Side-chain replacements in a minibinder for ribosomal protein eL30

The starting design is a helical minibinder of 85 residues, modelled with its first and third helices lying against the large ribosomal subunit protein eL30 from Methanomicrobiales. Every verdict on binding here, like every structure, comes from prediction rather than measurement.

Target sequence: MDFNTSLRRAIKTGKVILGQNETKDSIEKGSAKLVVVAANCPAEFSGYLSGKDGVKTYTYEGSGVQLGRACGKPFIVSALAIEESGDSDILTLSR

Starting binder sequence: SSDRWAETLLRFFDRERAQLRAMGLLTRKVRRQIQILKKMGKDFLKKIRKVKSRRKRERMLAGFQKKIYANLEILENLIMEAESQ

In silico complex, binder last:
Amino acid sequence: MDFNTSLRRAIKTGKVILGQNETKDSIEKGSAKLVVVAANCPAEFSGYLSGKDGVKTYTYEGSGVQLGRACGKPFIVSALAIEESGDSDILTLSR
Amino acid sequence: SSDRWAETLLRFFDRERAQLRAMGLLTRKVRRQIQILKKMGKDFLKKIRKVKSRRKRERMLAGFQKKIYANLEILENLIMEAESQ
């Protein structure tokens, strides 16, 4: 199963948080199990992530527009957090 | 649904515009591209409301989504240009 299909399943059946600020909140609460970032995610956010120990990350092979499209959203998504995988295998694909 | 996807597009533009303004990235080119995207969304909603066929509505949505993503790529590039200024 490709990453985009797994992501869409996580959105439908799990809990996925979209957006940079929303992802930061998820990390700070300890809820984020995987953080996905677009290839062109701003350096400020990447710097924030590098300062966070124990946060599992995955770099999406695409722009924020492409990641938003993968989520089925009509807007740019630079970062997102997987809090619950649902029926998806998304947490195992990042190994 | 077709309507919901386009309504979501329109709802997030006020947030996107405010965020870009706060970051100093709401240039004239960026503002204009956002207006183009908003107009595309409004025009689609007017058209889709008149179409009852489920199959035709699905085709119209797929075509609309392609156009939106192409125009979001343009917006993303304009934002990146503003960042490099």
């Amino acid at each position: 199963m490709d990453f985009n299909t797994s992501l869409r399943r996580a959105i439908k059946t799990g809990k996925v948080i979209l957006g940079q600020n929303e992802t930061k909140d998820s990390i700070e609460k300890g809820s984020a199990k995987l953080v996905v970032v677009a290839a062109n995610c701003p350096a400020e956010f990447s710097g924030y992530l590098s300062g966070k120990d124990g946060v599992k990350t995955y770099t999406y092979e695409g722009s924020g527009v492409q990641l938003g499209r993968a989520c089925g959203k009509p807007f740019i998504v630079s970062a997102l957090a997987i809090e619950e995988s649902g029926d998806s295998d998304i947490l195992t694909l990042s190994r | 649904s077709s309507d919901r996807w386009a309504e979501t597009l329109l709802r997030f533009f006020d947030r996107e515009r405010a965020q870009l303004r706060a970051m100093g990235l709401l240039t004239r080119k960026v503002r204009r591209q956002i207006q183009i995207l908003k107009k595309m969304g409004k025009d689609f909603l007017k058209k889709i409301r008149k179409v009852k066929s489920r199959r035709k509505r699905e085709r119209m949505l797929a075509g609309f989504q392609k156009k939106i993503y192409a125009n979001l790529e343009i917006l993303e590039n304009l934002i990146m240009e503003a960042e490099s200024q």

On the binder's first helix, Trp5, Thr8, Leu9 and Phe12 gather around a target loop that includes Gly72, Lys73, Pro74 and Phe75, while Arg15 pairs with target Glu22. On its third helix, Tyr69 lies against target Arg69, Leu72 and Glu73 rest on target Val65, and Glu76 makes a cluster of hydrogen bonds nearby. This design is the current lead as we begin.

1. Would the binder bind better or worse after Leu72→Asn, on its third helix? Far worse, the prediction says. Leucine rests against target Val65, whereas the asparagine variant cannot be placed reliably on the target. A polar amide is probably a poor partner for that nonpolar side chain.

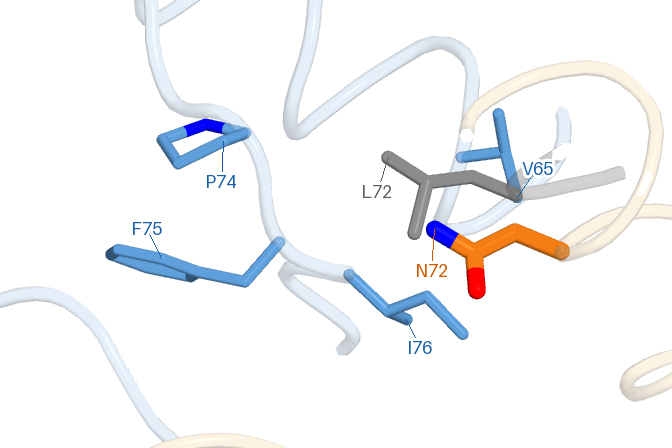
Binder Leu72→Asn, with the old side chain in gray, the new one in orange, and target Val65, Pro74, Phe75 and Ile76 in blue. In every panel, a dashed line is a polar contact in that particular model; the text goes by what most predictions agree on, which may be fewer bonds.

2. Does the Tyr69→Asn variant show enhanced affinity over the current lead? No, its predicted affinity is greatly diminished. This third-helix tyrosine lies along target Arg69 and hydrogen-bonds to the backbone of target Lys73. With asparagine, no convincing complex emerges, perhaps because so short a side chain can do neither job.

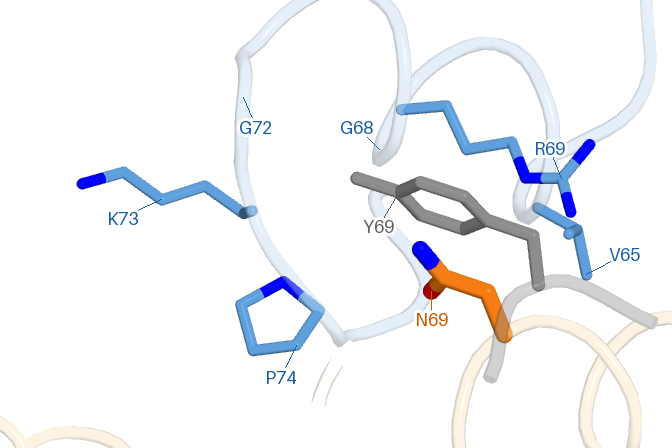
Binder Tyr69→Asn, near target Arg69, Gly72, Lys73 and Pro74.

3. Can you tell whether Tyr69→Gln affects how the binder binds the target? It seems to: modelled binding weakens sharply. Glutamine reaches farther than asparagine, yet the binder's placement is again uncertain. A flexible amide apparently cannot stand in for tyrosine's ring and hydroxyl.

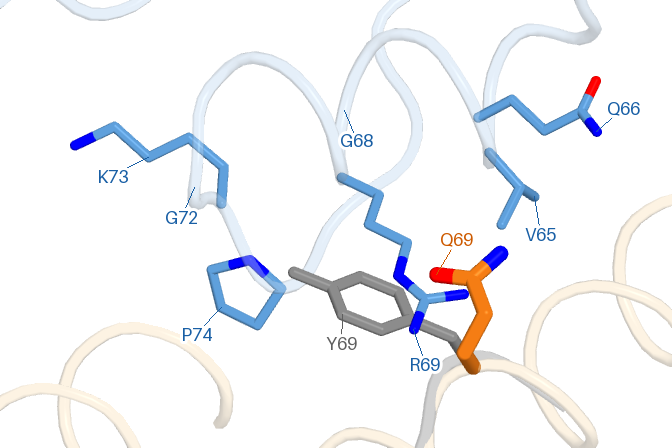
Binder Tyr69→Gln, laid onto the earlier design's pose, near target Gln66, Arg69 and Lys73.

4. Would binding be better or worse after Trp5→Asn, on the first helix? Worse, by the computation. Tryptophan hydrogen-bonds to the backbone of target Gly72 and covers target Lys73 and Pro74; asparagine keeps no lasting contact. Binder Thr8 also lets go of target Pro74 and Phe75. Elsewhere, binder Met23 meets target Pro42 and binder Glu83 bonds to the backbone of target Ala43, which suggests a shift that fails to repay the loss at the loop.

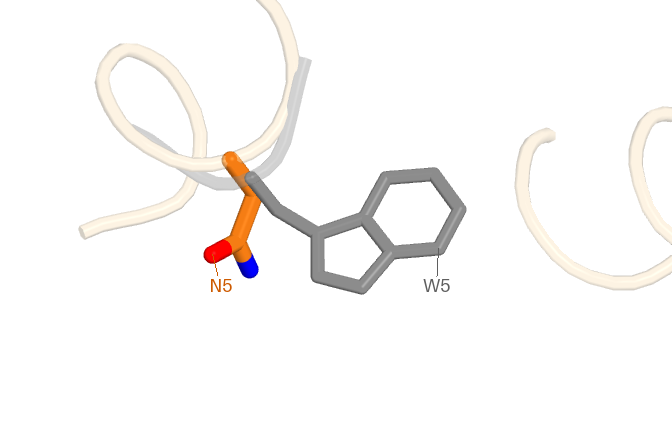
Binder Trp5→Asn, with the old binder laid onto the new pose and no target residue near enough to draw.

5. Does Tyr69→Phe enhance affinity over the current lead? No, affinity is expected to fall. The ring remains, but the hydroxyl that can bond to the backbone of target Lys73 is gone, and the variant has no dependable placement. The setback is smaller than with either amide, so both ring and hydroxyl probably contribute.

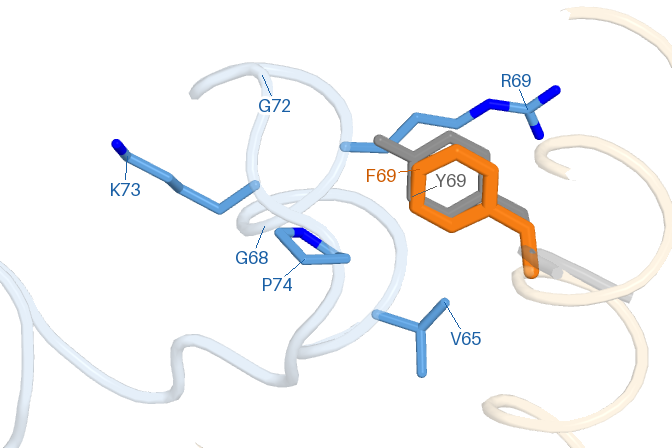
Binder Tyr69→Phe, near target Gly68, Arg69, Gly72 and Lys73.

6. Does Lys66→Glu, on the third helix, affect how the binder holds the target? It seems to: predicted binding improves. Lysine has no steady partner, while glutamate forms a salt bridge with target Arg69. Reversing the charge plausibly turns an unfavorable neighbor into an attractive one. This variant becomes the current lead.

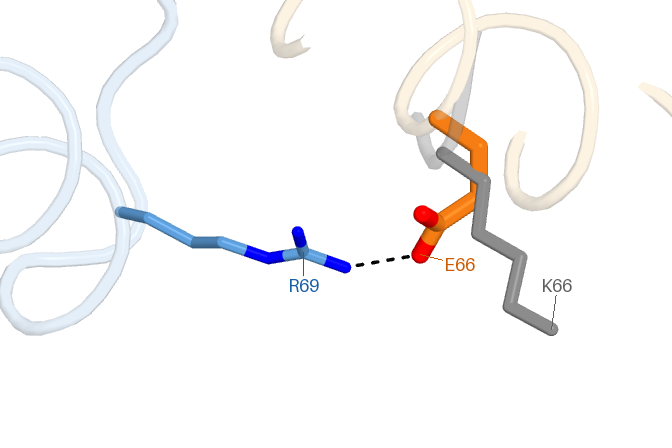
Binder Lys66→Glu, beside target Arg69.

7. Would the binder fare better or worse with Leu9→Tyr and Glu76→Arg together? Far worse in predicted binding, with no trustworthy arrangement on the target. In the current lead, Leu9 touches target Pro74, and Glu76 hydrogen-bonds to target Asn40, Ser63 and the backbone of Gly64 and Val65. Backbone NH groups at the start of a helix generally welcome a carboxylate, so arginine looks ill suited. Tyrosine may also crowd the proline, however, and we cannot divide the blame.

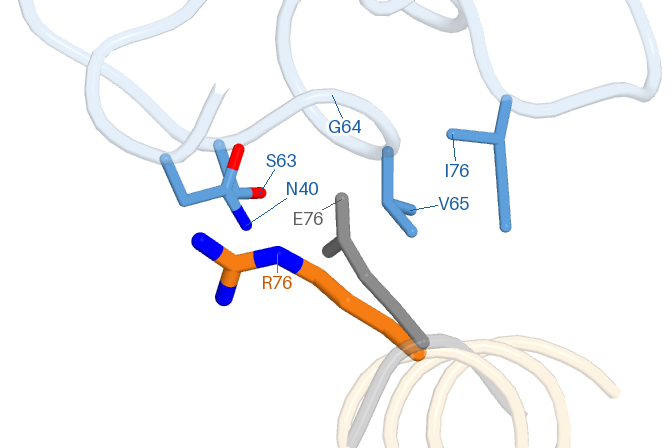
Binder Glu76→Arg, laid onto the earlier design's pose, with target Asn40, Ser63, Gly64, Val65 and Ile76.

8. Does the variant with Leu72→Val and Glu73→Met show enhanced affinity? No, computed affinity is much diminished. Both original binder residues lean on target Val65, and with both replaced, the binder's position is unresolved. Valine's shorter reach could be responsible, as could the exchange of a charged side chain for a nonpolar one.

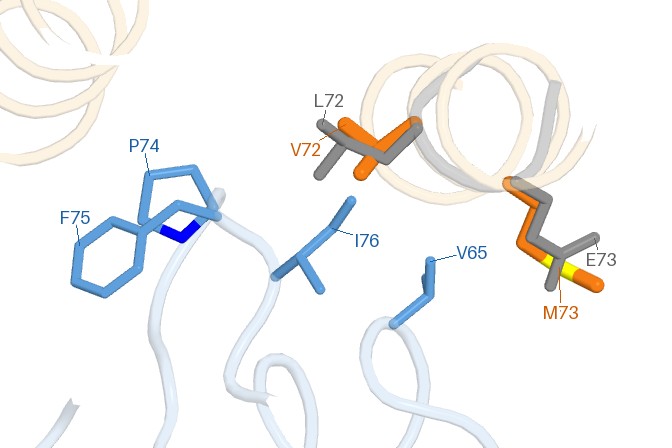
Binder Leu72→Val and Glu73→Met, with target Val65, Pro74, Phe75 and Ile76.

9. Would you say that Thr8→Phe, on the first helix, affects binding? It seems to: predicted binding weakens greatly. Threonine nestles against target Pro74 and Phe75, but phenylalanine only grazes the proline. The larger side chain makes less contact, probably because its ring cannot fit where threonine sits.

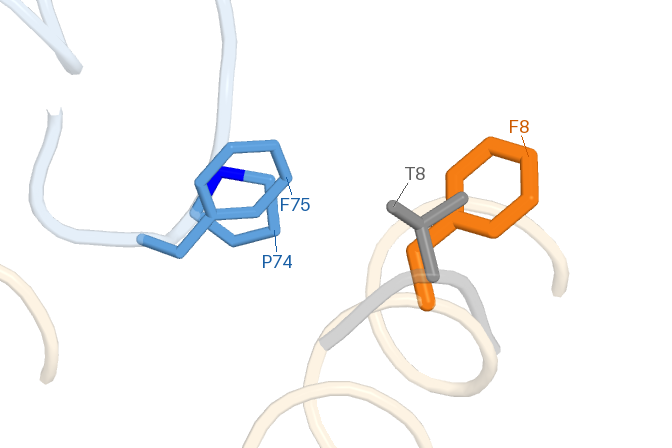
Binder Thr8→Phe, beside target Pro74 and Phe75.

10. Would the binder bind better or worse after Thr8→Ile? Neither; binding is expected to be similar. Isoleucine keeps the contacts with target Pro74 and Phe75. Like threonine, it branches close to the backbone, so compact shape seems to matter more here than a hydroxyl. The current lead keeps Thr8.

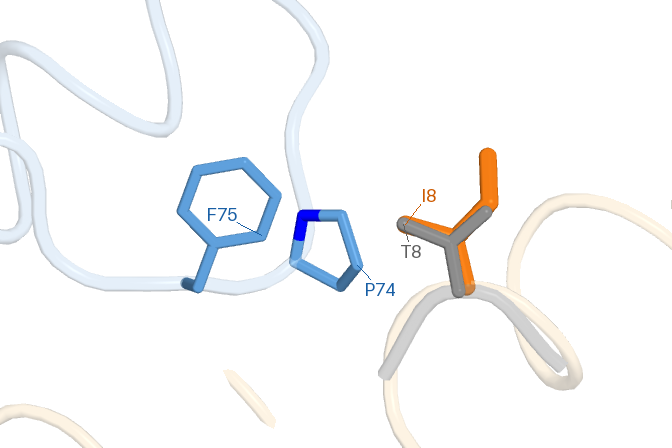
Binder Thr8→Ile, beside target Pro74 and Phe75.

11. Do Trp5→Ser and Phe12→Leu together enhance affinity over the current lead? No, modelled affinity drops steeply. The pair removes the tryptophan that spans target Gly72 to Pro74 and the ring that meets target Phe75, and no reliable complex results. Trial 4 makes the loss of tryptophan a likely contributor, but the leucine's own effect remains unknown.

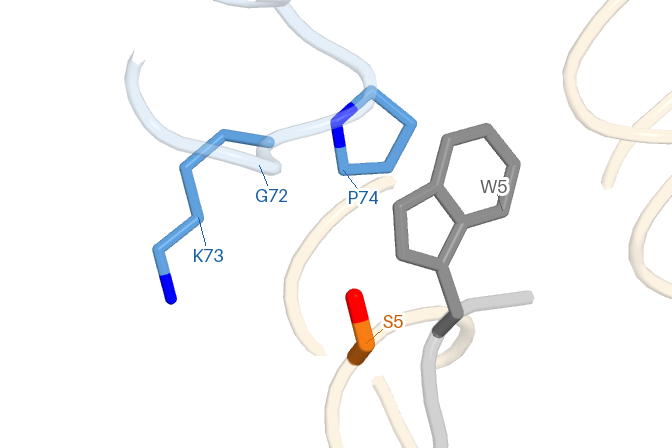
Binder Trp5→Ser, with target Gly72, Lys73 and Pro74.

12. Can you tell whether Phe12→Trp with Glu83→Arg affects binding? It seems to: computed binding improves. At binder position 12, the larger ring keeps target Phe75 and reaches Ile76 too. Near the end of the third helix, Glu83 only brushes target Pro42, whereas arginine settles against it and forms a salt bridge with target Glu44. Either replacement or both could explain the gain, and both pass into the current lead.

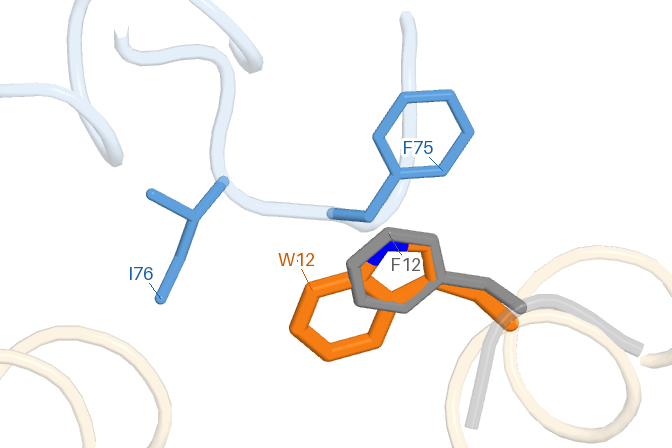
Binder Phe12→Trp, beside target Phe75 and Ile76.

13. Would binding be better or worse after Leu72→Ile? Far worse, according to the prediction. Isoleucine still meets target Val65 and even adds target Ile76, but binder Trp5 no longer rests on target Lys73, nor binder Glu76 on target Gly64. Moving the side chain's branch point may nudge the binder enough to disturb its fit elsewhere.

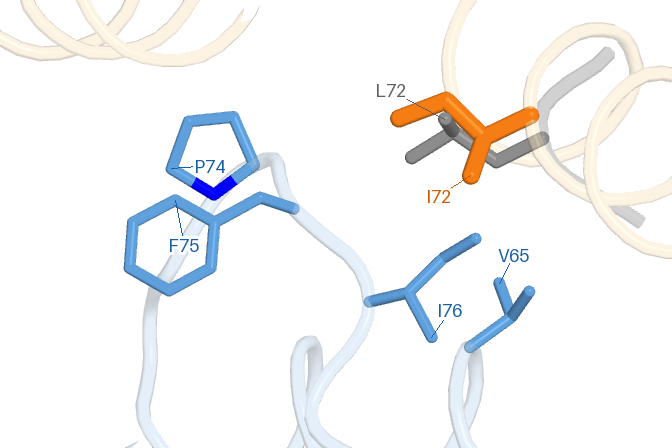
Binder Leu72→Ile, with target Val65, Pro74, Phe75 and Ile76.

14. Does the Arg15→Asn variant show enhanced affinity? No, predicted affinity is comparable. The first helix gives up its salt bridge to target Glu22, and asparagine finds no regular partner. That bridge apparently adds little, as is common for charge pairs exposed to water. The current lead retains Arg15.

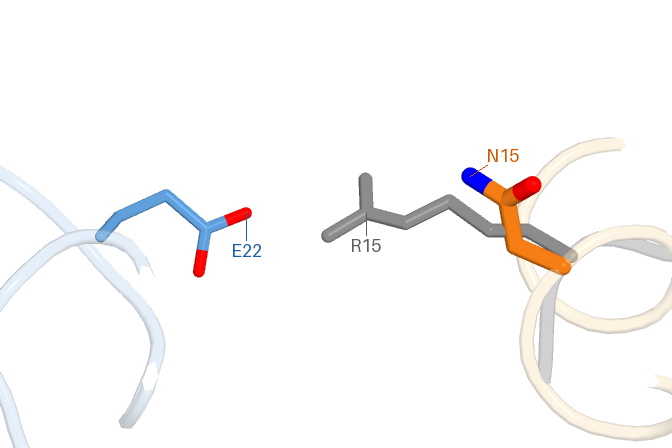
Binder Arg15→Asn, near target Glu22.

15. Does Phe13→Leu, on the first helix, affect how the binder binds? It seems to: modelled binding improves. Neither side chain makes sustained contact with the target, so the contacts do not explain the result. Leu13 joins the current lead.

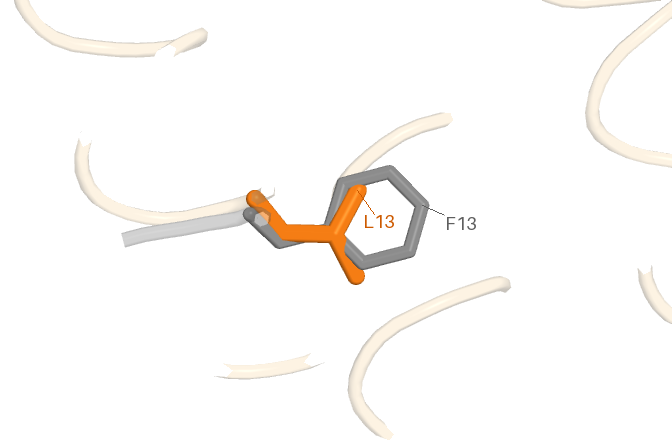
Binder Phe13→Leu, with no target residue close enough to draw.

16. Would the binder bind better or worse after Ala62→Lys, on the third helix? Neither; predicted binding is about the same. Neither alanine nor lysine engages the target steadily, which may be why the added length and charge matter little. The current lead keeps Ala62.

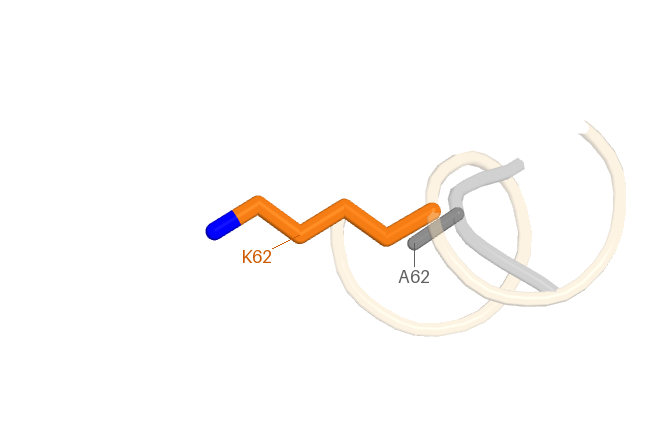
Binder Ala62→Lys, with no target residue near enough to show.

The best design overall is that of trial 15, carrying Phe12→Trp, Phe13→Leu, Lys66→Glu and Glu83→Arg. It is predicted to bind far better than the starting design, and its interface is modelled with confidence.

Final binder sequence: SSDRWAETLLRWLDRERAQLRAMGLLTRKVRRQIQILKKMGKDFLKKIRKVKSRRKRERMLAGFQEKIYANLEILENLIMEARSQ

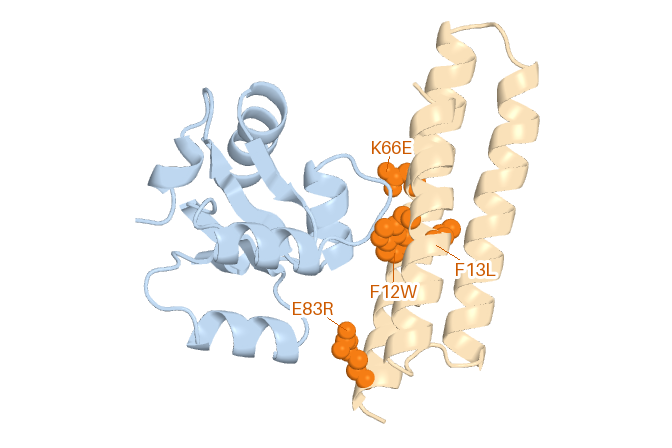
The whole final complex, with the target in pale blue, the binder in pale orange and the side chains that differ from the start as orange spheres.

What, then, does this target want from a binder? On the first helix, the predictions favor close cover of the target loop from Gly72 to Ile76: tryptophan at position 5, a compact threonine or isoleucine at 8, and, as in the best design, leucine at 9 and tryptophan at 12. They also prefer leucine to phenylalanine at 13, for reasons the contacts leave open.

On the third helix, they favor tyrosine at 69, with both ring and hydroxyl, leucine at 72 against target Val65, and glutamate at 66 opposite target Arg69. The best design also offers Glu76 to target Asn40 and the backbone of Gly64 and Val65, Glu73 to target Val65, and Arg83 to target Pro42 and Glu44. The evidence for these three binder positions, as for 9 and 12, comes only from paired replacements.

The predictions argue against small polar residues at binder position 5, a bulky ring at 8, and amides at 69 or 72. Even look-alikes call for caution, since phenylalanine at 69 and isoleucine at 72 both weaken predicted binding.